# Design review: a minibinder against a DoxX family protein

The target is a DoxX family protein from Micrococcales.

Target sequence: MSKKQTVLRTGLGTLFIGAGIIQATHREFFTALVPEQIAEHGDRVQGAATVALTGIGASFLIPPLNPIARWAATIMLAGTLPAAIDQLRNPEVTEKLGIPTSVVALRIPAQVLVIIGAWYATRKSR

Starting binder sequence: GIFEKVKSVFISVAKNIVDRLKGRNPILGSIAQFLLDQAKKTDNPFALQTYFELIIAVYVLDDDDDDDDD

The predicted pose of the binder on its target:
């Protein structure tokens, strides 16, 4: 396994576990970002996302789980892209939460690259 | 609190990535350093996650891997 793969697995594990912890401790903030169409389920969606993020992060750090990690991360990141696009089209919510529009806009290409990185980091898994 | 601990961990891991990038690609290293500086300044939980995610994304772009022997 290359040094780049090791750094990426550590970074991705830290990213996802850290995101899970942050969202667990800022649940109201992140529930506000759930689309209005499913707002009655927003708390459940946010709770499920928190657990999933933490589990995905752990799976990057545990080599036998790396095949699960790449798919779970891909599904999670790709599944949140429509929400990111919606946030760009309707910036009132993100603006009220103090989130710069540039941050929201940059998240889309960042998530595509992180998916690529997740597959690279786990491609030599044995 | 817990947020400050997670932020500290993000900053520590991000700094390692930035230092590696600076040694390999000054342009990507400069971009990653800017993102690290932004992550240090923010108290917004969404922005913090995004800046760290962006630093990882910049590292993915640096595919000139001296250690990639596979």
């Amino acid at each position: 396994m290359s040094k780049k793969q090791t750094v990426l697995r550590t970074g991705l594990g830290t990213l996802f576990i850290g995101a899970g912890i942050i969202q667990a401790t800022h649940r109201e903030f992140f529930t506000a970002l759930v689309p209005e169409q499913i707002a009655e389920h927003g708390d459940r969606v946010q709770g499920a996302a928190t657990v999933a993020l933490t589990g995905i992060g752990a799976s990057f750090l545990i080599p036998p789980l790396n095949p699960i990690a790449r798919w779970a991360a891909t599904i999670m990141l790709a599944g949140t892209l429509p929400a990111a696009i919606d946030q760009l089209r309707n910036p009132e919510v993100t603006e009220k939460l103090g989130i710069p529009t540039s941050v929201v806009a940059l998240r889309i290409p960042a998530q595509v690259l992180v998916i690529i990185g997740a597959w690279y980091a786990t491609r030599k898994s044995r | 609190g817990i947020f400050e601990k997670v932020k500290s961990v993000f900053i520590s891991v991000a700094k390692n990535i930035v230092d590696r990038l600076k040694g390999r690609n000054p342009i990507l290293g400069s971009i990653a350093q800017f993102l690290l500086d932004q992550a240090k300044k923010t108290d917004n939980p969404f922005a913090l996650q995004t800046y760290f995610e962006l630093i990882i994304a910049v590292y993915v772009l640096d595919d000139d891997d001296d250690d990639d022997d596979d």

All structures and effects on binding described here are computed, and none has been tested experimentally.

## Trial 1: V6T and R20E

Both mutations lie in binder helix 1, where V6 rests against target G18, I21 and I22, and R20 touches target V7. In this variant, the interaction with the target is predicted to be preserved. T6 keeps target G18 and I22 but loses I21, while E20 shifts to target K3. Threonine shares valine's branched shape, which may let it fill much the same space. The starting design remains the baseline.

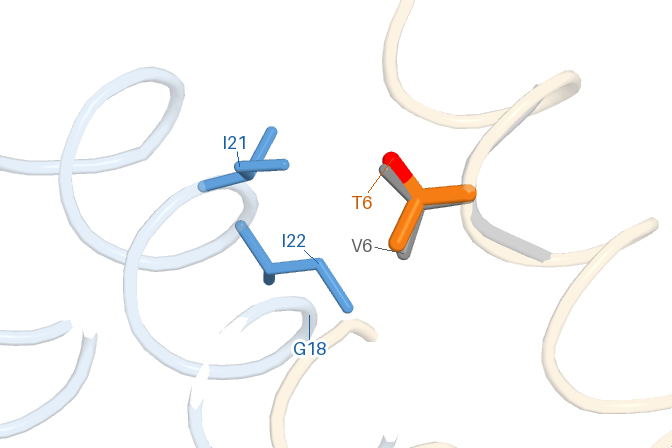
V6T beside target G18, I21 and I22, with the old side chain in gray, the new one in orange and target residues in blue. The close-ups each come from a single predicted structure, whose polar contacts are dashed; the description keeps to bonds found in a majority of the models.

## Trial 2: V6T and A47T

V6T, facing target G18, I21 and I22, is paired with a mutation in binder helix 3, where A47 grazes target V103. The pair is predicted to be indistinguishable from the baseline and is not kept. T6 again loses target I21, and T47 makes fuller contact with target V103, apparently without net benefit.

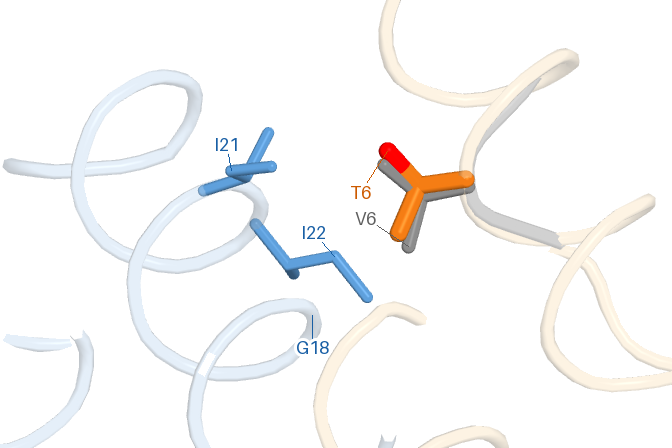
V6T with target G18, I21 and I22.

## Trial 3: V6T, A47L and D63I

The same two binder positions change along with D63, a tail residue that forms a salt bridge with target K4. Modeled binding is on par with the baseline, which stays. T6 behaves as before, L47 reaches target P100 and V103, and I63 only brushes target K4. Binder F46 and Y51 lose target V103, so leucine may simply take over packing from its neighbors.

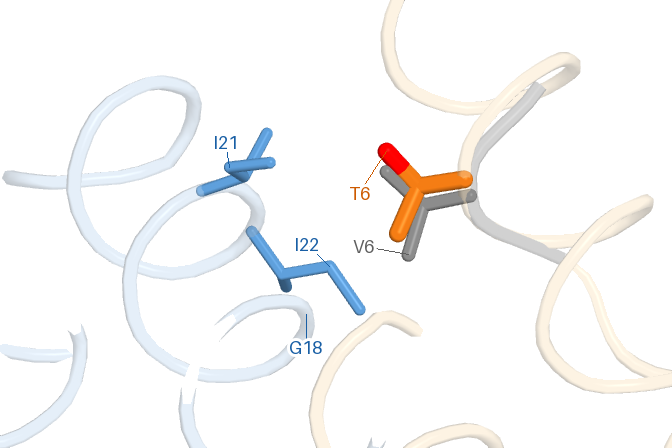
V6T against target G18, I21 and I22.

## Trial 4: R20Q, A57F and V60D

Binder R20 touches target V7. In helix 3, A57 sits against target A110 and L113, while V60 meets target I116 and G117 and hydrogen-bonds through its backbone to target K4. With these mutations, the binder is expected to bind less tightly, and none is kept.

Q20 moves to target K3, F57 loses target A110, and binder L61 loses target L113. D60 trades its nonpolar contacts for a hydrogen bond to the backbone of target G117. A charge on this greasy surface is a plausible cost, as is a large ring where alanine fits, but the effects are not separated.

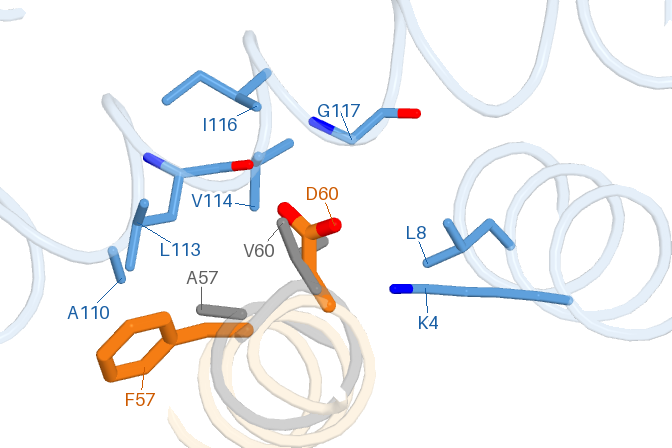
V60D and A57F among target residues including A110, L113, I116 and G117.

## Trial 5: I17L, F46M and D62N

Binder I17, in helix 1, skims target V7. In helix 3, F46 nestles among target F29, F30, L33, I99, V103 and R107, and the D62 backbone hydrogen-bonds to target K4. Predicted binding moves in neither direction, so the baseline stands.

M46 gives up target L33 and V103, L17 meets target V7 more fully, and N62 retains the backbone bond. Flexible, hydrophobic methionine may cover enough of the pocket, or the other mutations may offset a loss.

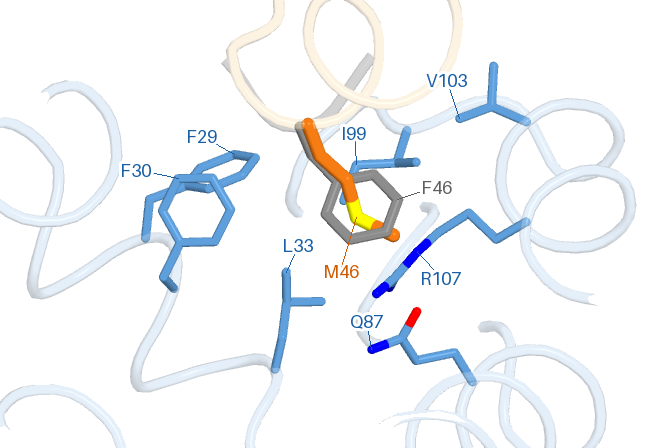
F46M with target F29, F30, L33, Q87, I99, V103 and R107.

## Trial 6: L48E, V60I and D70Y

In binder helix 3, L48 grazes target I22 and V60 lies against target I116 and G117; the terminal D70 has no lasting contact. Together, the mutations decrease predicted affinity and are dropped.

I60 loses target I116 and picks up L8, while E48 stays marginal and Y70 stays free. Position 60 may have little room beyond valine, or glutamate may disturb the binder's own packing. The contacts do not decide between these readings.

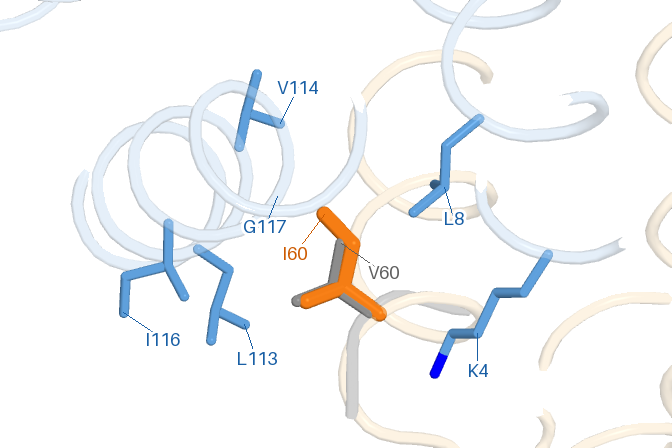
V60I near target residues including L8, I116 and G117.

## Trial 7: Y51F, I56V and D65Y

In binder helix 3, Y51 touches target V103 and I56 covers target G11, L12 and L15. In the tail, D65 hydrogen-bonds to target Y120. The modeled interaction is preserved in this variant, leaving the baseline unchanged.

F51 keeps target V103, suggesting that the hydroxyl is dispensable. The shorter V56 reaches only target G11, a loss perhaps balanced by Y65 lying against target K4 and Y120.

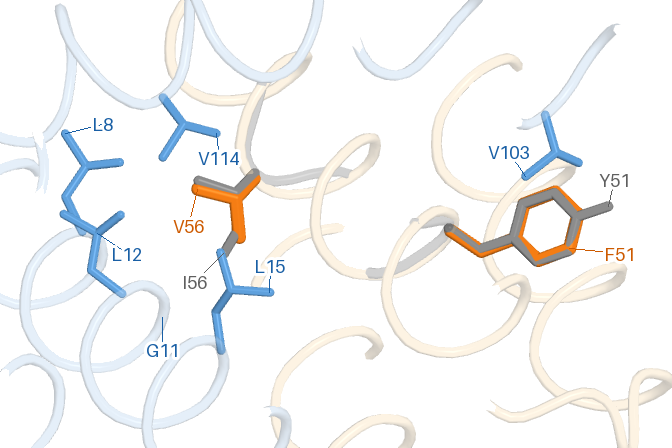
I56V and Y51F with target residues including G11, L12, L15 and V103.

## Trial 8: D67S and D68V

In the binder's tail, D67 has no stable partner and D68 forms a salt bridge with target R123. Predicted binding is probably indistinguishable from the baseline, and neither mutation is kept. S67 remains free and V68 touches target S2. A salt bridge on a presumably mobile tail may be worth little.

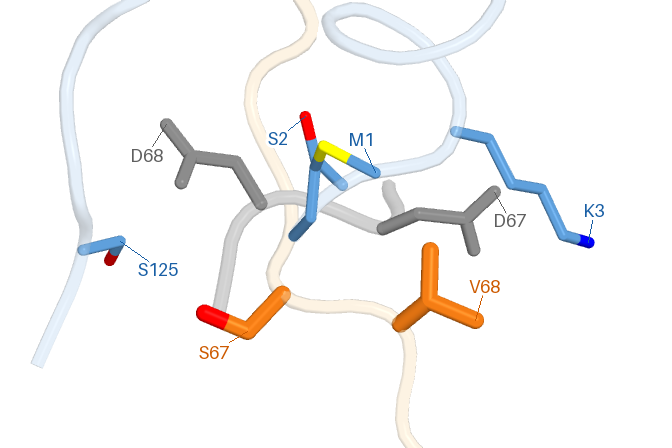
D68V and D67S near target M1, S2, K3 and S125, with the old binder overlaid on the new pose.

## Trial 9: F10R and L54I

Binder F10, in helix 1, spans target T14, L15, G18 and I22, while L54 in helix 3 meets target L106 and A110. The variant is modeled as looser than the baseline and is set aside.

I54 keeps both partners. R10 touches target G18 and hydrogen-bonds to the backbone of target L15, but loses the ring's other packing. Binder N44 also loses its bonds to the backbone of target L97 and G98. Placing a charge on a largely nonpolar patch is the likelier cause.

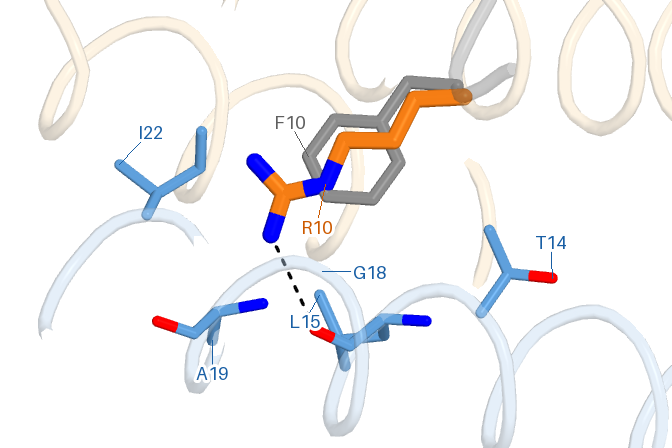
F10R with target T14, L15, G18, A19 and I22.

## Trial 10: F10N and D67Y

The binder's F10 ring, over target T14, L15, G18 and I22, becomes an amide, and the unengaged D67 becomes aromatic. With this pair, the binder is expected to bind less tightly, so the baseline holds.

N10 reaches only target L15, and Y67 touches target S2. Both polar replacements at position 10 accompany weaker predicted binding, which suggests a need for broad hydrophobic coverage, although neither is tested alone.

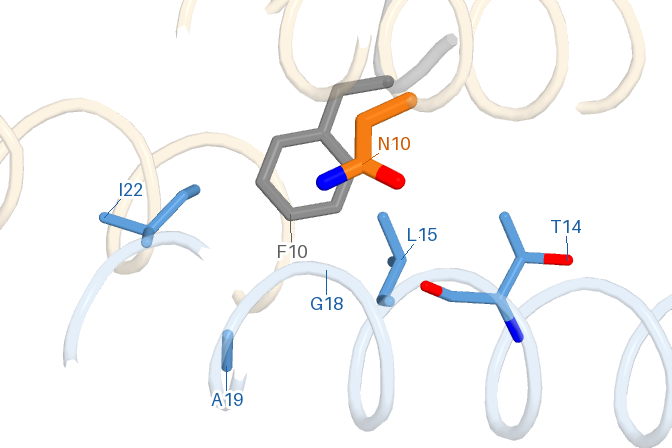
F10N beside target T14, L15, G18, A19 and I22.

## Trial 11: V6T and A47D

Binder V6 contacts target G18, I21 and I22, and A47 lightly touches target V103. The net predicted effect on binding is nil, and the baseline stays. T6 again loses target I21, while D47 rests on target V103. With threonine, leucine and aspartate all tolerated, position 47 probably lies at an accessible rim.

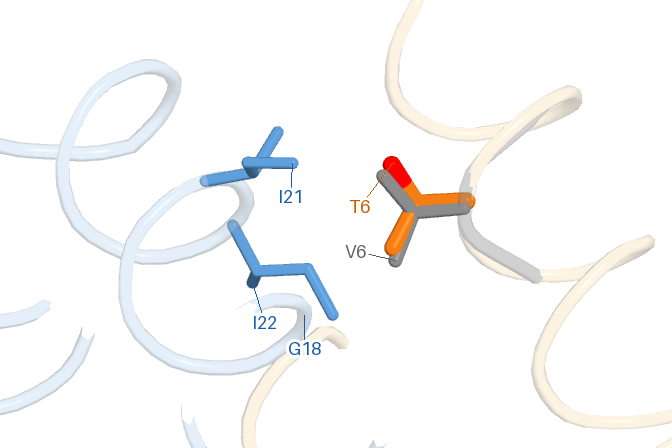
V6T alongside target G18, I21 and I22.

## Trial 12: Y51S and I56Y

Binder Y51 leans on target V103, and I56 fits against target G11, L12 and L15. These mutations lower computed affinity and are not retained.

S51 loses contact. Y56 leaves target L15, adds L8 and V114, and hydrogen-bonds to the target L8 backbone. Tyrosine may be too bulky where isoleucine and valine fit, or position 51 may need the ring that phenylalanine preserves.

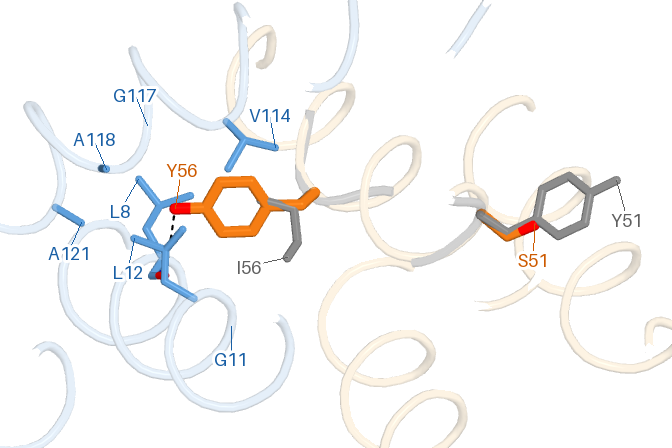
I56Y and Y51S with target residues including L8, G11, L12 and V114.

## Trial 13: E53R and D65L

Binder E53, in helix 3, touches target L15, A110 and V114 and forms a salt bridge with target R107. D65 hydrogen-bonds to target Y120. In this variant, the interaction is predicted to be maintained, and the baseline is unchanged.

R53 keeps target L15 and sits near the like charge of target R107, but a new hydrogen bond to target Q111 may compensate. L65 has no regular partner. The original salt bridge appears replaceable.

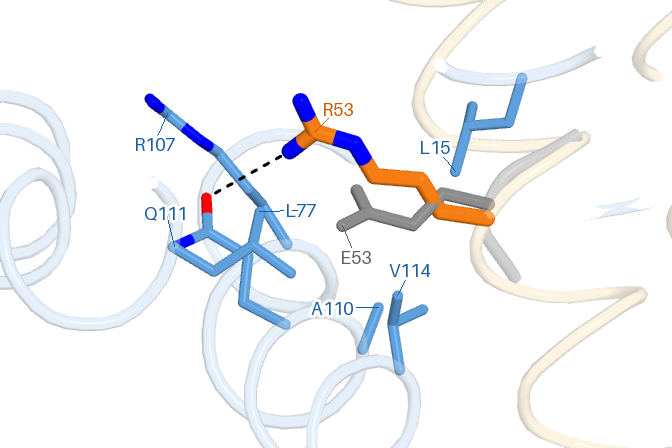
E53R among target residues including L15, R107 and Q111.

## Trial 14: V9L and L61Y

Binder V9, in helix 1, brushes target T14, and L61, late in helix 3, contacts target L113. The prediction does not distinguish this pair from the baseline, so it is not kept. L9 settles against target T14 while Y61 disengages. The changes may cancel, or both may be minor.

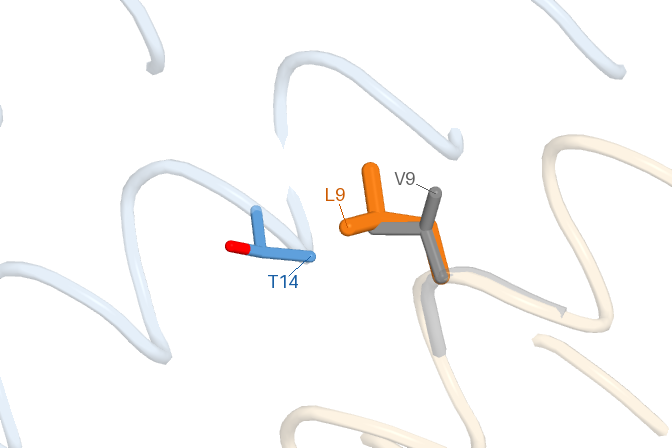
V9L next to target T14.

## Trial 15: I2P, S30K and L48V

Binder I2 touches target T25 at the start of helix 1, S30 in helix 2 has no persistent contact, and L48 grazes target I22. The variant is modeled as tighter than the baseline and replaces it, carrying all three mutations forward.

P2 still touches target T25, and neither K30 nor V48 engages the target, so the contacts do not explain the gain. Proline often suits a helix's first turn, and lysine favors helices more than serine does, making an effect on the binder's fold possible.

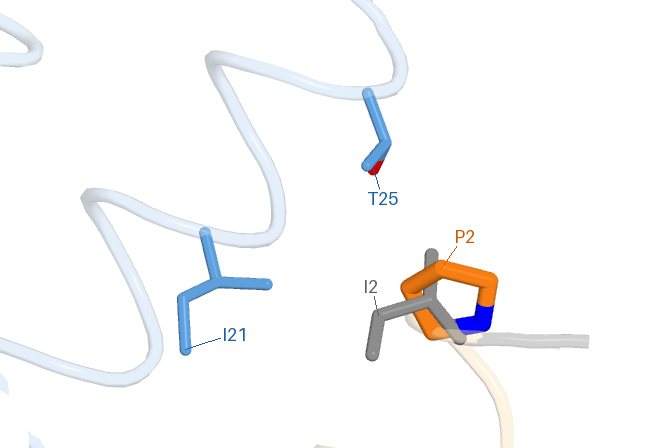
I2P beside target I21 and T25.

## Trial 16: D63I and D68Y

In the new baseline, the binder's tail sits differently: D63 has no lasting partner, and D68 touches target S2. With these mutations, the binder is expected to bind more tightly, and both join the baseline.

I63 rests against target Y120, Y68 has no consistent contact, and binder D62 gains a salt bridge with target K4. Added packing or reduced repulsion within the acidic tail could contribute. D63I also appears in the neutral trial 3, so it cannot take the credit alone.

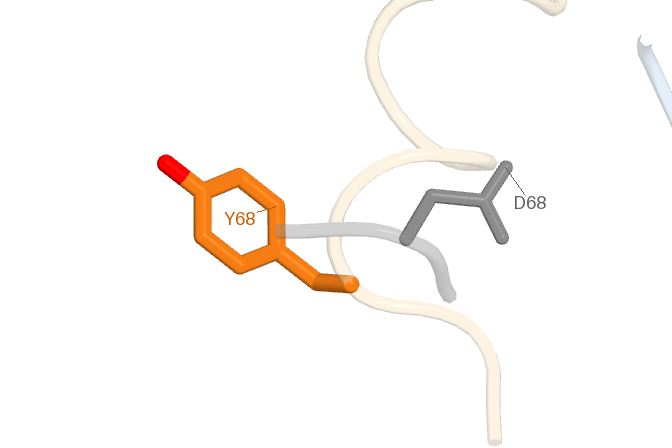
D68Y with the old binder overlaid on the new pose and no target residue near enough to draw.

## Trial 17: I17L and R24S

In binder helix 1, I17 skims target V7 and R24 makes no sustained contact. Predicted binding moves upward, and this variant becomes the baseline.

L17 still only skims target V7, and S24 remains free. Elsewhere, binder V60 gains target L8, and D67 gains target K4 as Y59 loses it. The effect is probably indirect, perhaps a shift in how the helices and tail settle. I17L is also part of the neutral trial 5, and neither mutation is isolated.

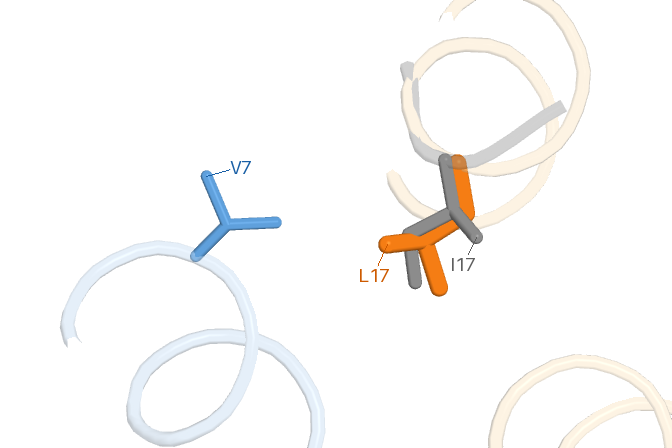
I17L near target V7.

## Trial 18: D67I and D69A

Binder D67 now lies against target K4 and Y120, forms a salt bridge with that lysine, and hydrogen-bonds through its backbone to target R123. D69 brushes the same arginine. The pair decreases predicted affinity and is dropped.

I67 keeps only target Y120, and A69 is free. Binder Y68 loses contacts it now makes with target Y120 and R123. D67 probably anchors this arrangement of the tail, a role it lacks in trial 8, where serine is tolerated.

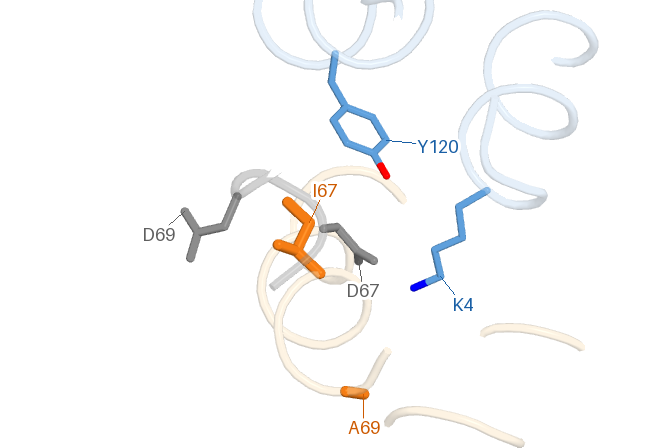
D67I and D69A with target K4 and Y120.

## Trial 19: F46Y and D69H

Binder F46 occupies the pocket of target F29, F30, L33, I99, V103 and R107, while D69 grazes target R123. In this variant, the interaction is predicted to be preserved, so the baseline stays.

Y46 keeps every partner, adds target V104 and hydrogen-bonds to target Q87 and R107; H69 remains marginal. The new bonds may only repay the cost of taking the hydroxyl out of water.

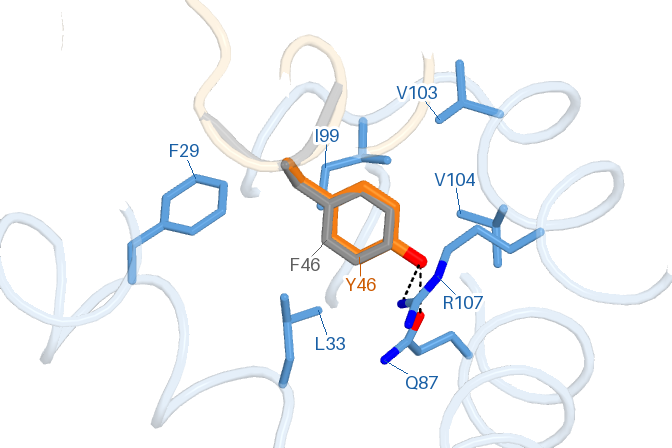
F46Y among target residues including F29, Q87, V104 and R107.

## The resulting design

The best design is the trial 17 variant, carrying I2P, I17L, R24S, S30K, L48V, D63I and D68Y. It is predicted to bind far better than the starting design, and its interface is modeled with confidence.

Final binder sequence: GPFEKVKSVFISVAKNLVDRLKGSNPILGKIAQFLLDQAKKTDNPFAVQTYFELIIAVYVLDIDDDDYDD

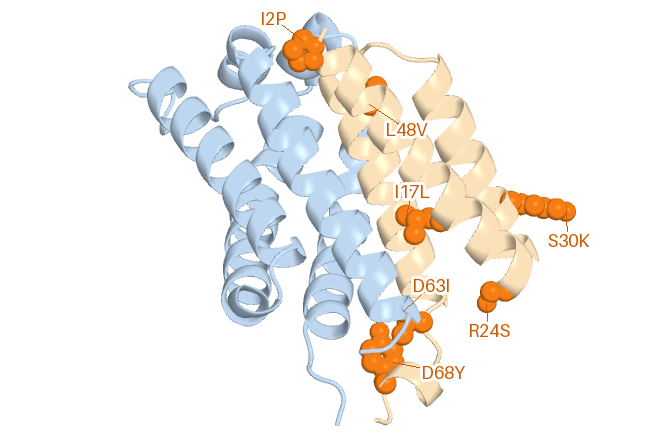
The final complex, with the target in pale blue, the binder in pale orange and side chains that differ from the start as orange spheres.

## What this target wants from a binder

The predictions favor a mostly hydrophobic face built from binder helices 1 and 3, although every trial combines mutations, so individual preferences are inferences. Position 10 suits a large nonpolar ring over target T14, L15, G18 and I22. Position 46 accepts phenylalanine, tyrosine or methionine beside target F29 and F30, and position 51 accepts tyrosine or phenylalanine. Further along, compact side chains are favored: isoleucine or valine at 56, alanine at 57 and valine at 60. Binder N44 and Q49, never mutated here, hydrogen-bond to the target L97 and G98 backbone and to target Q23, respectively.

In the tail, the predictions favor a hydrophobic residue at 63 and an aromatic one at 68 near target Y120, with aspartate retained at 67 for target K4. They disfavor variants with polar residues at 10, charge at 60, or bulky rings at 56 and 57. Extra contacts alone do not ensure tighter predicted binding, while two of the three gains come from positions at or beyond the edge of the interface.